Mutating an antibody against a Vibrio HypC-family chaperone

This site poses a mixed chemical problem. Aspartates and glutamates lie among small hydrophobic patches, so a binder must accommodate negative charge and cover nonpolar surface within a short distance. The target is a Vibrio hydrogenase formation chaperone of the HypC/HybG/HupF family, and the binder is an antibody Fv. Every structure and outcome here is a computed view of the interface, not a laboratory measurement.

Target sequence: MCIGIPSQVVALGNGTARVRCLDSEREVSLLLMSDNVELGDYLLIQAGGFAVEVWPESDALATLALLTGSDNTENSNESISR

Starting Fv: VH: QVQLQHSGGGLEQPGGSLRISCAASGFTSSSHRMSWVRQAPGKGLQWVSTITRGGITTHYADSVRGRFTVSRDTSKNMVYLQMNSLRVEDTALYYCVKHEGLNSFWGQGTLVTVSS VL: DIQMTQSPATLSVSPGETVTLSCRASQSDGGMVAWYRHKAGQAPMILVSGTTNRPSGAPARFSGSGYGTEFTLTITSLQSEDFAVYYCLQDGPEPSTFGQGTKVEVK

Numbering runs sequentially along each chain. Antibody residues are marked heavy or light, and unmarked residues are the target's. Each mutant is made from and compared with the baseline, the best design so far.

Heavy G54, in CDR-H2, grazes E57. Is heavy G54→N predicted to be a stronger binder?

Prediction: No, it is much weaker, with no reliable binding pose. The loop may need glycine's backbone freedom, or lack room for a side chain.

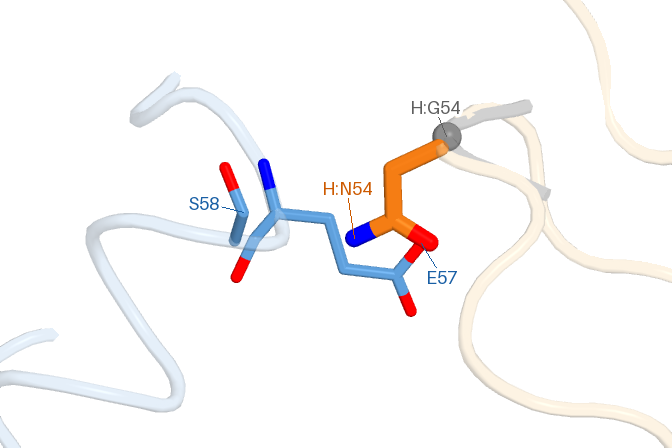
Heavy G54→N overlaid on the baseline pose near E57 and S58, with the old residue gray, the new one orange and target residues blue. Only one of the repeated predictions is pictured each time, with dashes for its possible hydrogen bonds; some don't hold up in repeat predictions, and the text doesn't count them.

Heavy R53, in CDR-H2, forms a salt bridge with D41 and a hydrogen bond to the N36 backbone. Categorise heavy R53→I: is it expected to be affinity-enhancing, affinity-reducing or affinity-neutral?

Prediction: Strongly affinity-reducing. The complex becomes uncertain, probably because isoleucine offers neither the charge nor the hydrogen-bond donors.

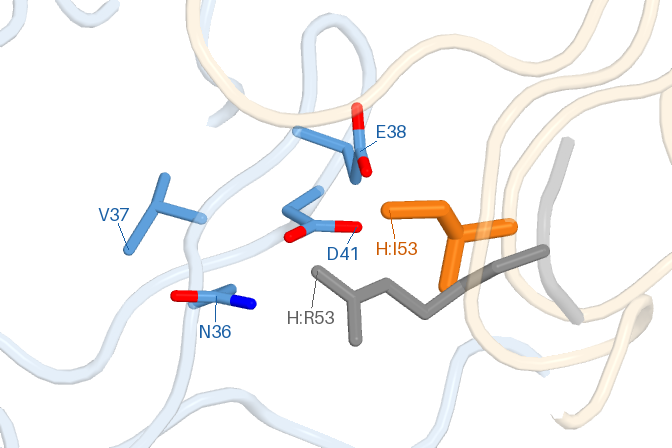
Heavy R53→I overlaid on the baseline pose near N36 and D41.

Heavy R33 (CDR-H1) lies against E38 and L39, heavy L102 (CDR-H3) covers L12 and G13, and light G30 (CDR-L1) brushes A11. Following heavy R33→L + heavy L102→S + light G30→V, how does modelled binding compare with the baseline?

Prediction: It binds worse, and its placement is uncertain. Losing positive charge or hydrophobic cover could each hurt, but the mutations cannot be separated.

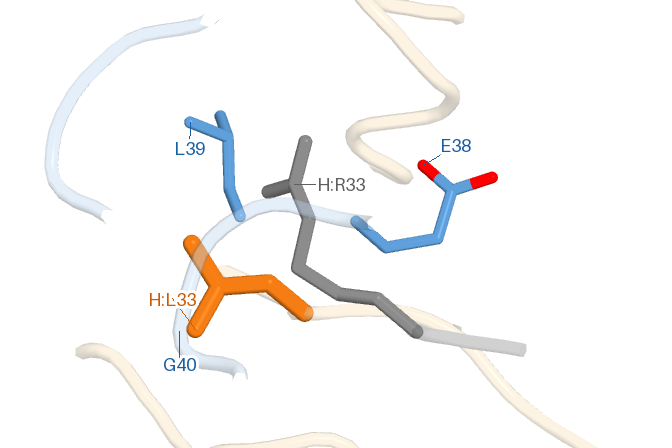
Heavy R33→L with E38, L39 and G40.

Heavy I56 (CDR-H2) rests on helix residues E57, S58 and L61, and its backbone hydrogen-bonds to E57. Heavy H99 (CDR-H3) skims E38. What is heavy I56→Y + heavy H99→N likely to do to predicted binding?

Prediction: Likely diminish it greatly. No dependable pose emerges. Tyrosine may fit the helix less well than isoleucine, though heavy N99 could also be responsible.

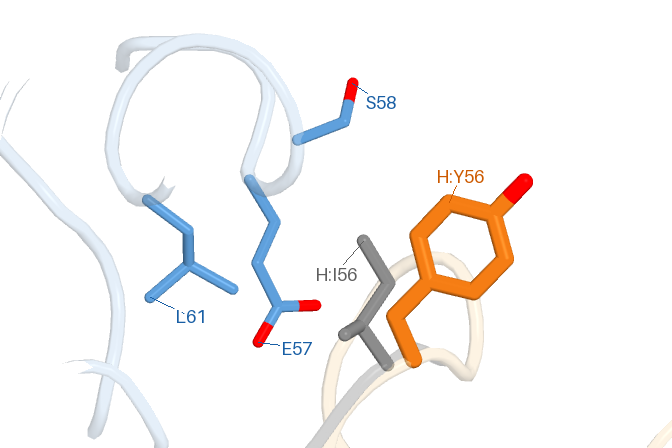
Heavy I56→Y overlaid on the baseline pose near E57, S58 and L61.

Heavy I56 sits on that helix, light M32 (CDR-L1) covers A11, L12 and L39, and light D91 (CDR-L3) just reaches L39. Is heavy I56→G + light M32→Q + light D91→E predicted to bind more strongly?

Prediction: No, far more weakly, with no settled arrangement. Glycine leaves no side chain to meet the helix, one plausible cause among the three changes.

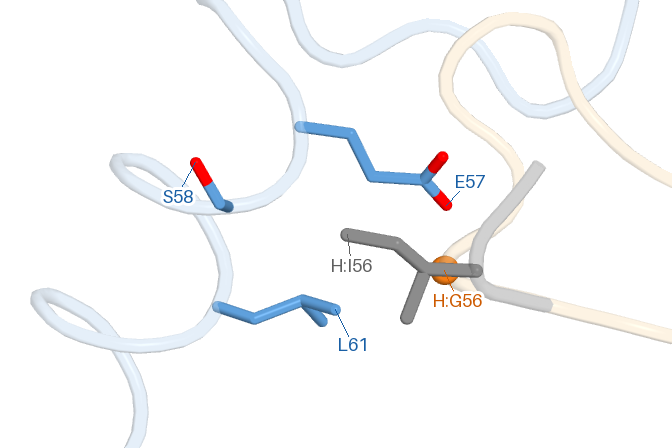
Heavy I56→G with E57, S58 and L61.

Heavy I56 and light M32 each cover partly nonpolar surface, around L61 and L12 respectively. How would you categorise the expected affinity effect of heavy I56→D + light M32→L?

Prediction: Strongly affinity-reducing, and the pose is in doubt. Aspartate would trade hydrophobic contact for negative charge beside E57, although light L32 may contribute too.

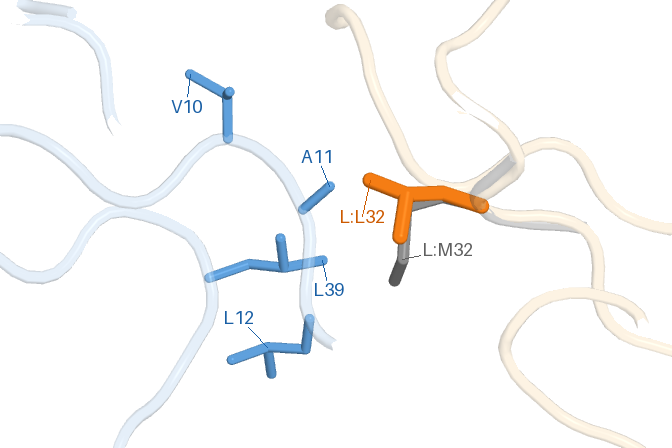
Light M32→L overlaid on the baseline pose near A11, L12 and L39.

Heavy R33 lies along E38 and L39. Following heavy R33→K, how does modelled binding compare with the baseline?

Prediction: It binds much worse and cannot be placed confidently. Lysine keeps the charge, so arginine's reach or flat guanidinium group seems to matter.

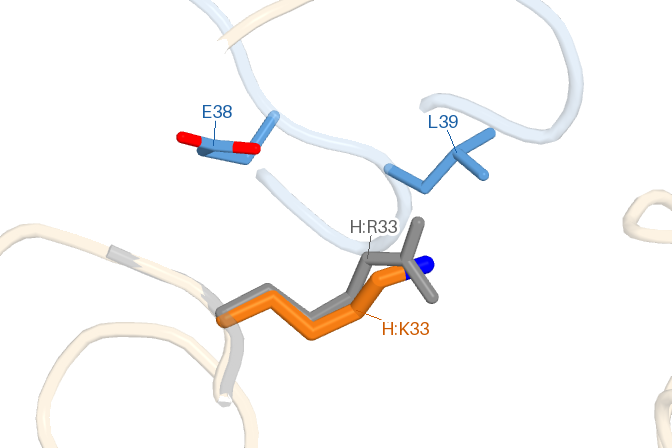
Heavy R33→K overlaid on the baseline pose near E38 and L39.

What is heavy R33→E, at the same contact with E38 and L39, likely to do to predicted binding?

Prediction: Likely diminish it sharply. The pose is unreliable. Glutamate lacks arginine's shape and would probably repel E38 as well.

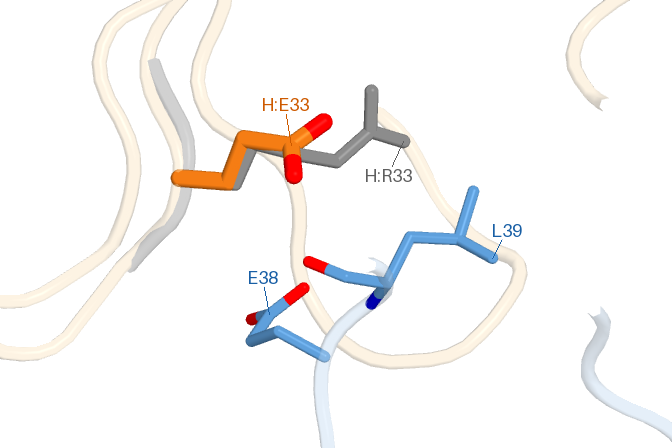
Heavy R33→E overlaid on the baseline pose near E38 and L39.

Heavy R53 engages N36 and D41, heavy L102 covers L12 and G13, and light N53 (CDR-L2) hydrogen-bonds to N14. Is heavy R53→K + heavy L102→F + light N53→T predicted to be a stronger binder?

Prediction: No, it is far weaker, with no convincing complex. Each mutation keeps the broad chemistry but alters shape, suggesting that at least one of these contacts needs precise geometry.

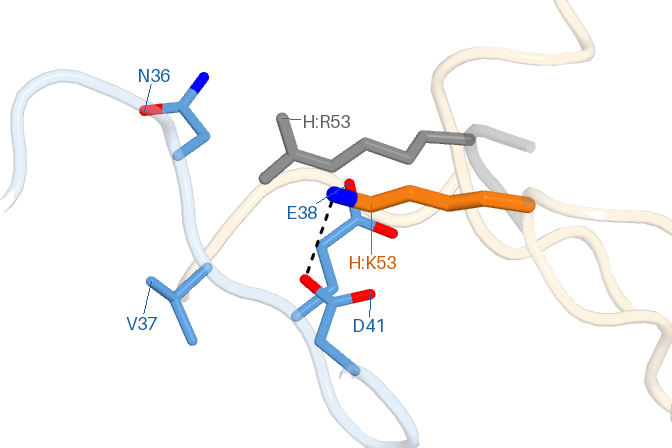
Heavy R53→K with N36, E38 and D41.

Light D91 makes only glancing contact with L39. Is light D91→A expected to enhance affinity, reduce it or be neutral?

Prediction: Affinity-enhancing, and this mutant becomes the baseline. Alanine likewise just grazes L39, so contacts do not explain the gain. Removing a carboxylate beside a leucine on an acidic target may help.

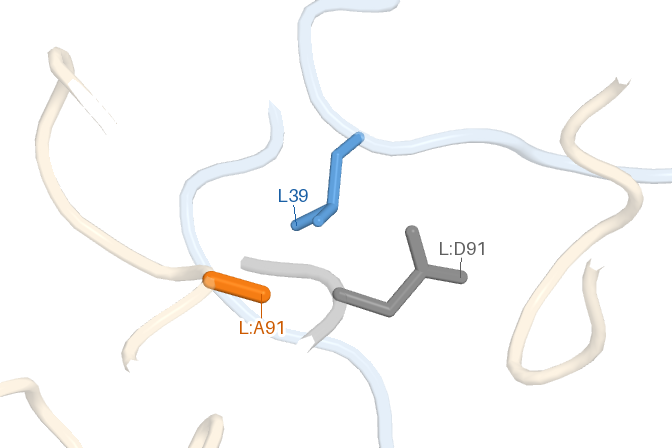
Light D91→A with L39.

Heavy L102 now rests on L12. Following heavy L102→E, how does modelled binding compare with the baseline?

Prediction: It binds far worse, without a trustworthy pose. A charged group is probably a poor replacement in a leucine-to-leucine contact.

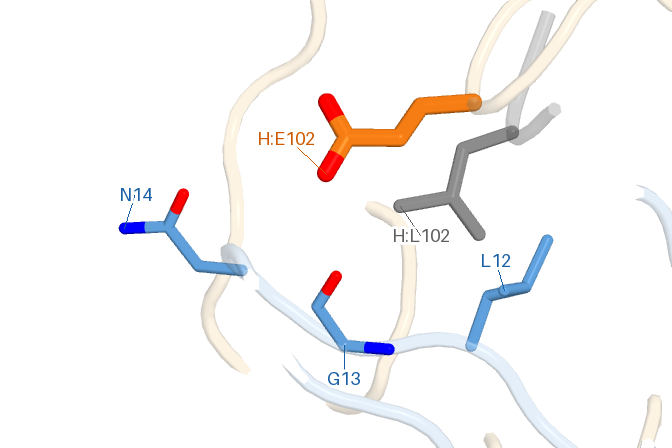
Heavy L102→E with L12, G13 and N14.

The backbone of heavy G55 (CDR-H2) hydrogen-bonds to E57, heavy L102 meets L12, and light A91 brushes L39. What is heavy G55→S + heavy L102→M + light A91→I likely to do to predicted binding?

Prediction: Likely diminish it greatly. The docking is uncertain. Crowding at either small residue or a poorer fit on L12 could be the cause.

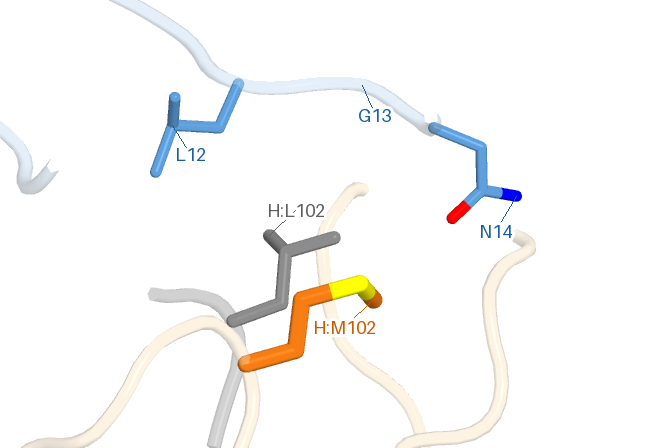
Heavy L102→M overlaid on the baseline pose near L12, G13 and N14.

Heavy E100 (CDR-H3) skims N36 and E38, while light P95 (CDR-L3) has no lasting target contact. Is heavy E100→D + light P95→S predicted to be a stronger binder?

Prediction: Yes, much stronger, and both mutations enter the baseline. Heavy D100 hydrogen-bonds to N36, despite lying near the like charge of E38. Light S95 makes no steady contact. Elsewhere, heavy R53 gains packing against E38, light N53 against N14 and light P93 against V10, while light M32 loosens from A11, L12 and L39. The shorter acid may suit N36, and serine may relax CDR-L3, but neither is tested alone.

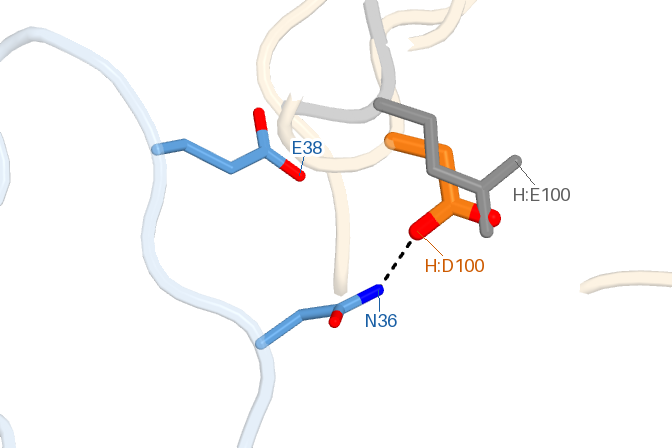
Heavy E100→D with N36 and E38.

Light M32 now only brushes A11, L12 and G13. How would you categorise the expected affinity effect of light M32→Q?

Prediction: Affinity-neutral, so the baseline stays. Glutamine settles against L12 and G13 without a clear benefit. This position apparently tolerates a polar side chain of similar length.

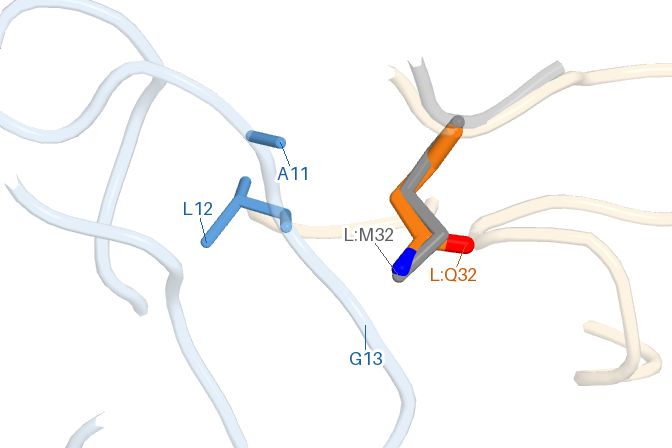
Light M32→Q with A11, L12 and G13.

Heavy R33 lies on E38 and L39, heavy I56 on the E57 helix, and light N53 on N14. Following heavy R33→S + heavy I56→R + light N53→R, how does modelled binding compare with the baseline?

Prediction: It binds much worse, with no assured pose. Added positive charge does not rescue this combination. Losing heavy R33 might suffice, given the earlier single mutants.

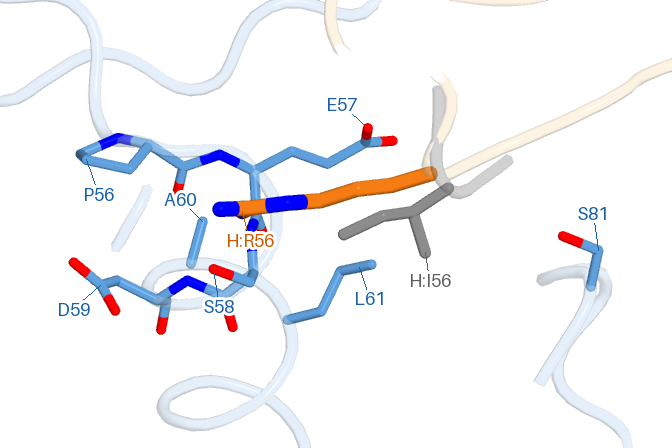
Heavy I56→R overlaid on the baseline pose near E57, S58, D59 and L61.

Heavy T52 (CDR-H2) both hydrogen-bonds to E57 and presses against it. What is heavy T52→S likely to do to predicted binding?

Prediction: Likely diminish it greatly. Serine keeps the hydrogen bond but loses the packing, the pose shifts, and light N53 no longer rests on N14. Threonine's methyl group seems to help hold the antibody in register.

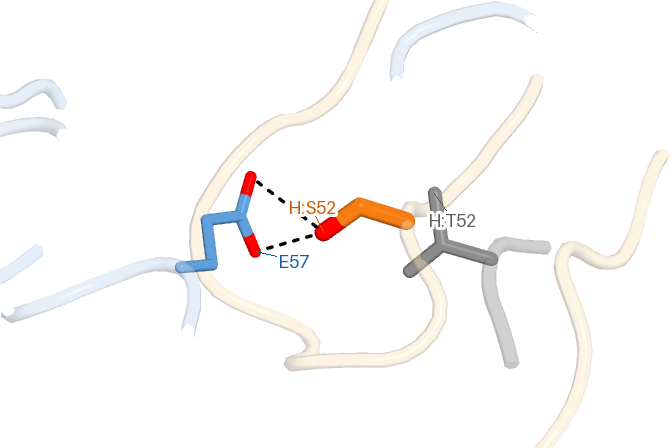
Heavy T52→S with E57.

In CDR-H1, heavy S29 has no persistent target contact and heavy H32 now just grazes E38. Light M32 brushes A11, L12 and G13. Is heavy S29→I + heavy H32→R + light M32→Q predicted to be a stronger binder?

Prediction: Yes, stronger, and all three carry forward. Heavy R32 forms salt bridges with D35 and E38, light Q32 lies against L12 and G13, and heavy I29 makes no steady contact. Since light M32→Q alone is neutral, the salt bridges are the likeliest explanation, though heavy H32→R is not isolated.

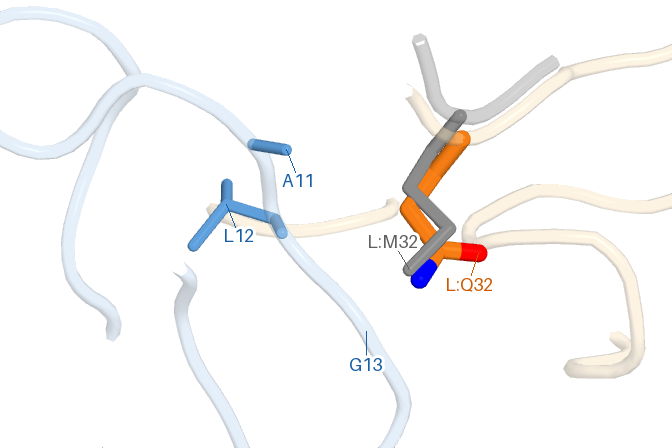
Light M32→Q with A11, L12 and G13.

Heavy R33 still lies against E38 and L39. Is heavy R33→F expected to enhance affinity, reduce it or be neutral?

Prediction: Strongly affinity-reducing, with no credible pose. A flat, uncharged ring fares poorly, as lysine does, suggesting that this spot needs arginine's shape and charge together.

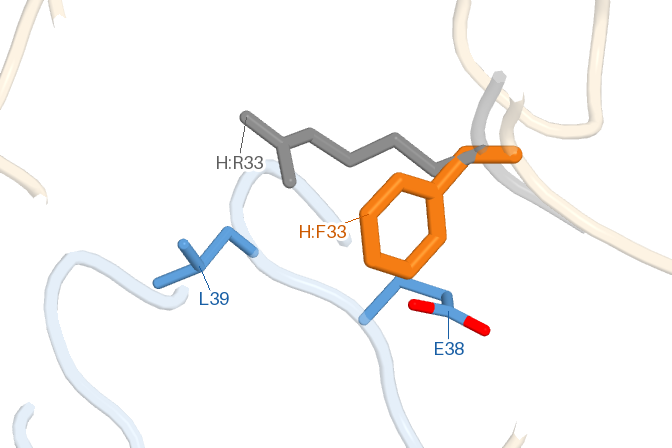
Heavy R33→F overlaid on the baseline pose near E38 and L39.

The best design carries heavy S29→I + heavy H32→R + heavy E100→D + light M32→Q + light D91→A + light P95→S. It is predicted to bind far better than the starting Fv, with a confidently modelled interface.

Final Fv: VH: QVQLQHSGGGLEQPGGSLRISCAASGFTISSRRMSWVRQAPGKGLQWVSTITRGGITTHYADSVRGRFTVSRDTSKNMVYLQMNSLRVEDTALYYCVKHDGLNSFWGQGTLVTVSS VL: DIQMTQSPATLSVSPGETVTLSCRASQSDGGQVAWYRHKAGQAPMILVSGTTNRPSGAPARFSGSGYGTEFTLTITSLQSEDFAVYYCLQAGPESSTFGQGTKVEVK

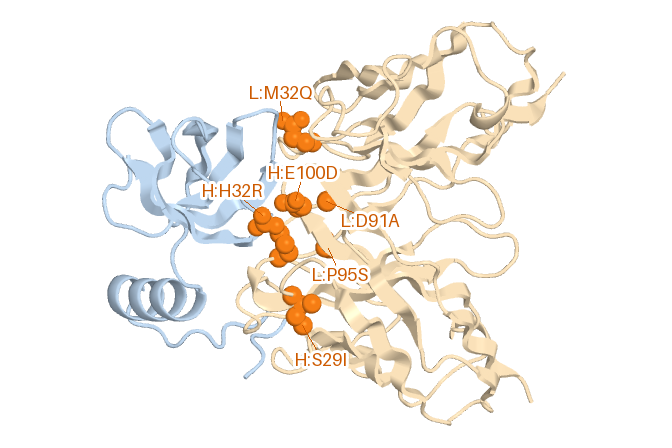
The final complex, with the target pale blue, the binder pale orange and side chains that differ from the start as orange spheres.

Around D35, E38 and D41, the predictions favor arginines: heavy R32 and R53 for salt bridges, and heavy R33 for packing along E38 and L39. Nearby, heavy D100 hydrogen-bonds to N36 despite neighbouring acids, and the heavy G101 backbone to E38.

At E57, they favor the original CDR-H2, with hydrogen-bonding threonines at heavy 52 and 57, glycines at heavy 54 and 55, and hydrophobic heavy I56 reaching L61. The evidence for heavy G55 and I56 comes only from combined mutants. Heavy T58, H59 and R65 add contacts with S79, E78 and N77, but are never varied.

Around L12, they favor leucine at heavy 102, accept methionine or glutamine at light 32, and retain light N53 against N14. Beside L39, they prefer alanine to aspartate at light 91. They argue against acids at heavy 33 or 102, and against assuming that a similar side chain will do: lysine for heavy R33 and serine for heavy T52 each bring a large predicted loss.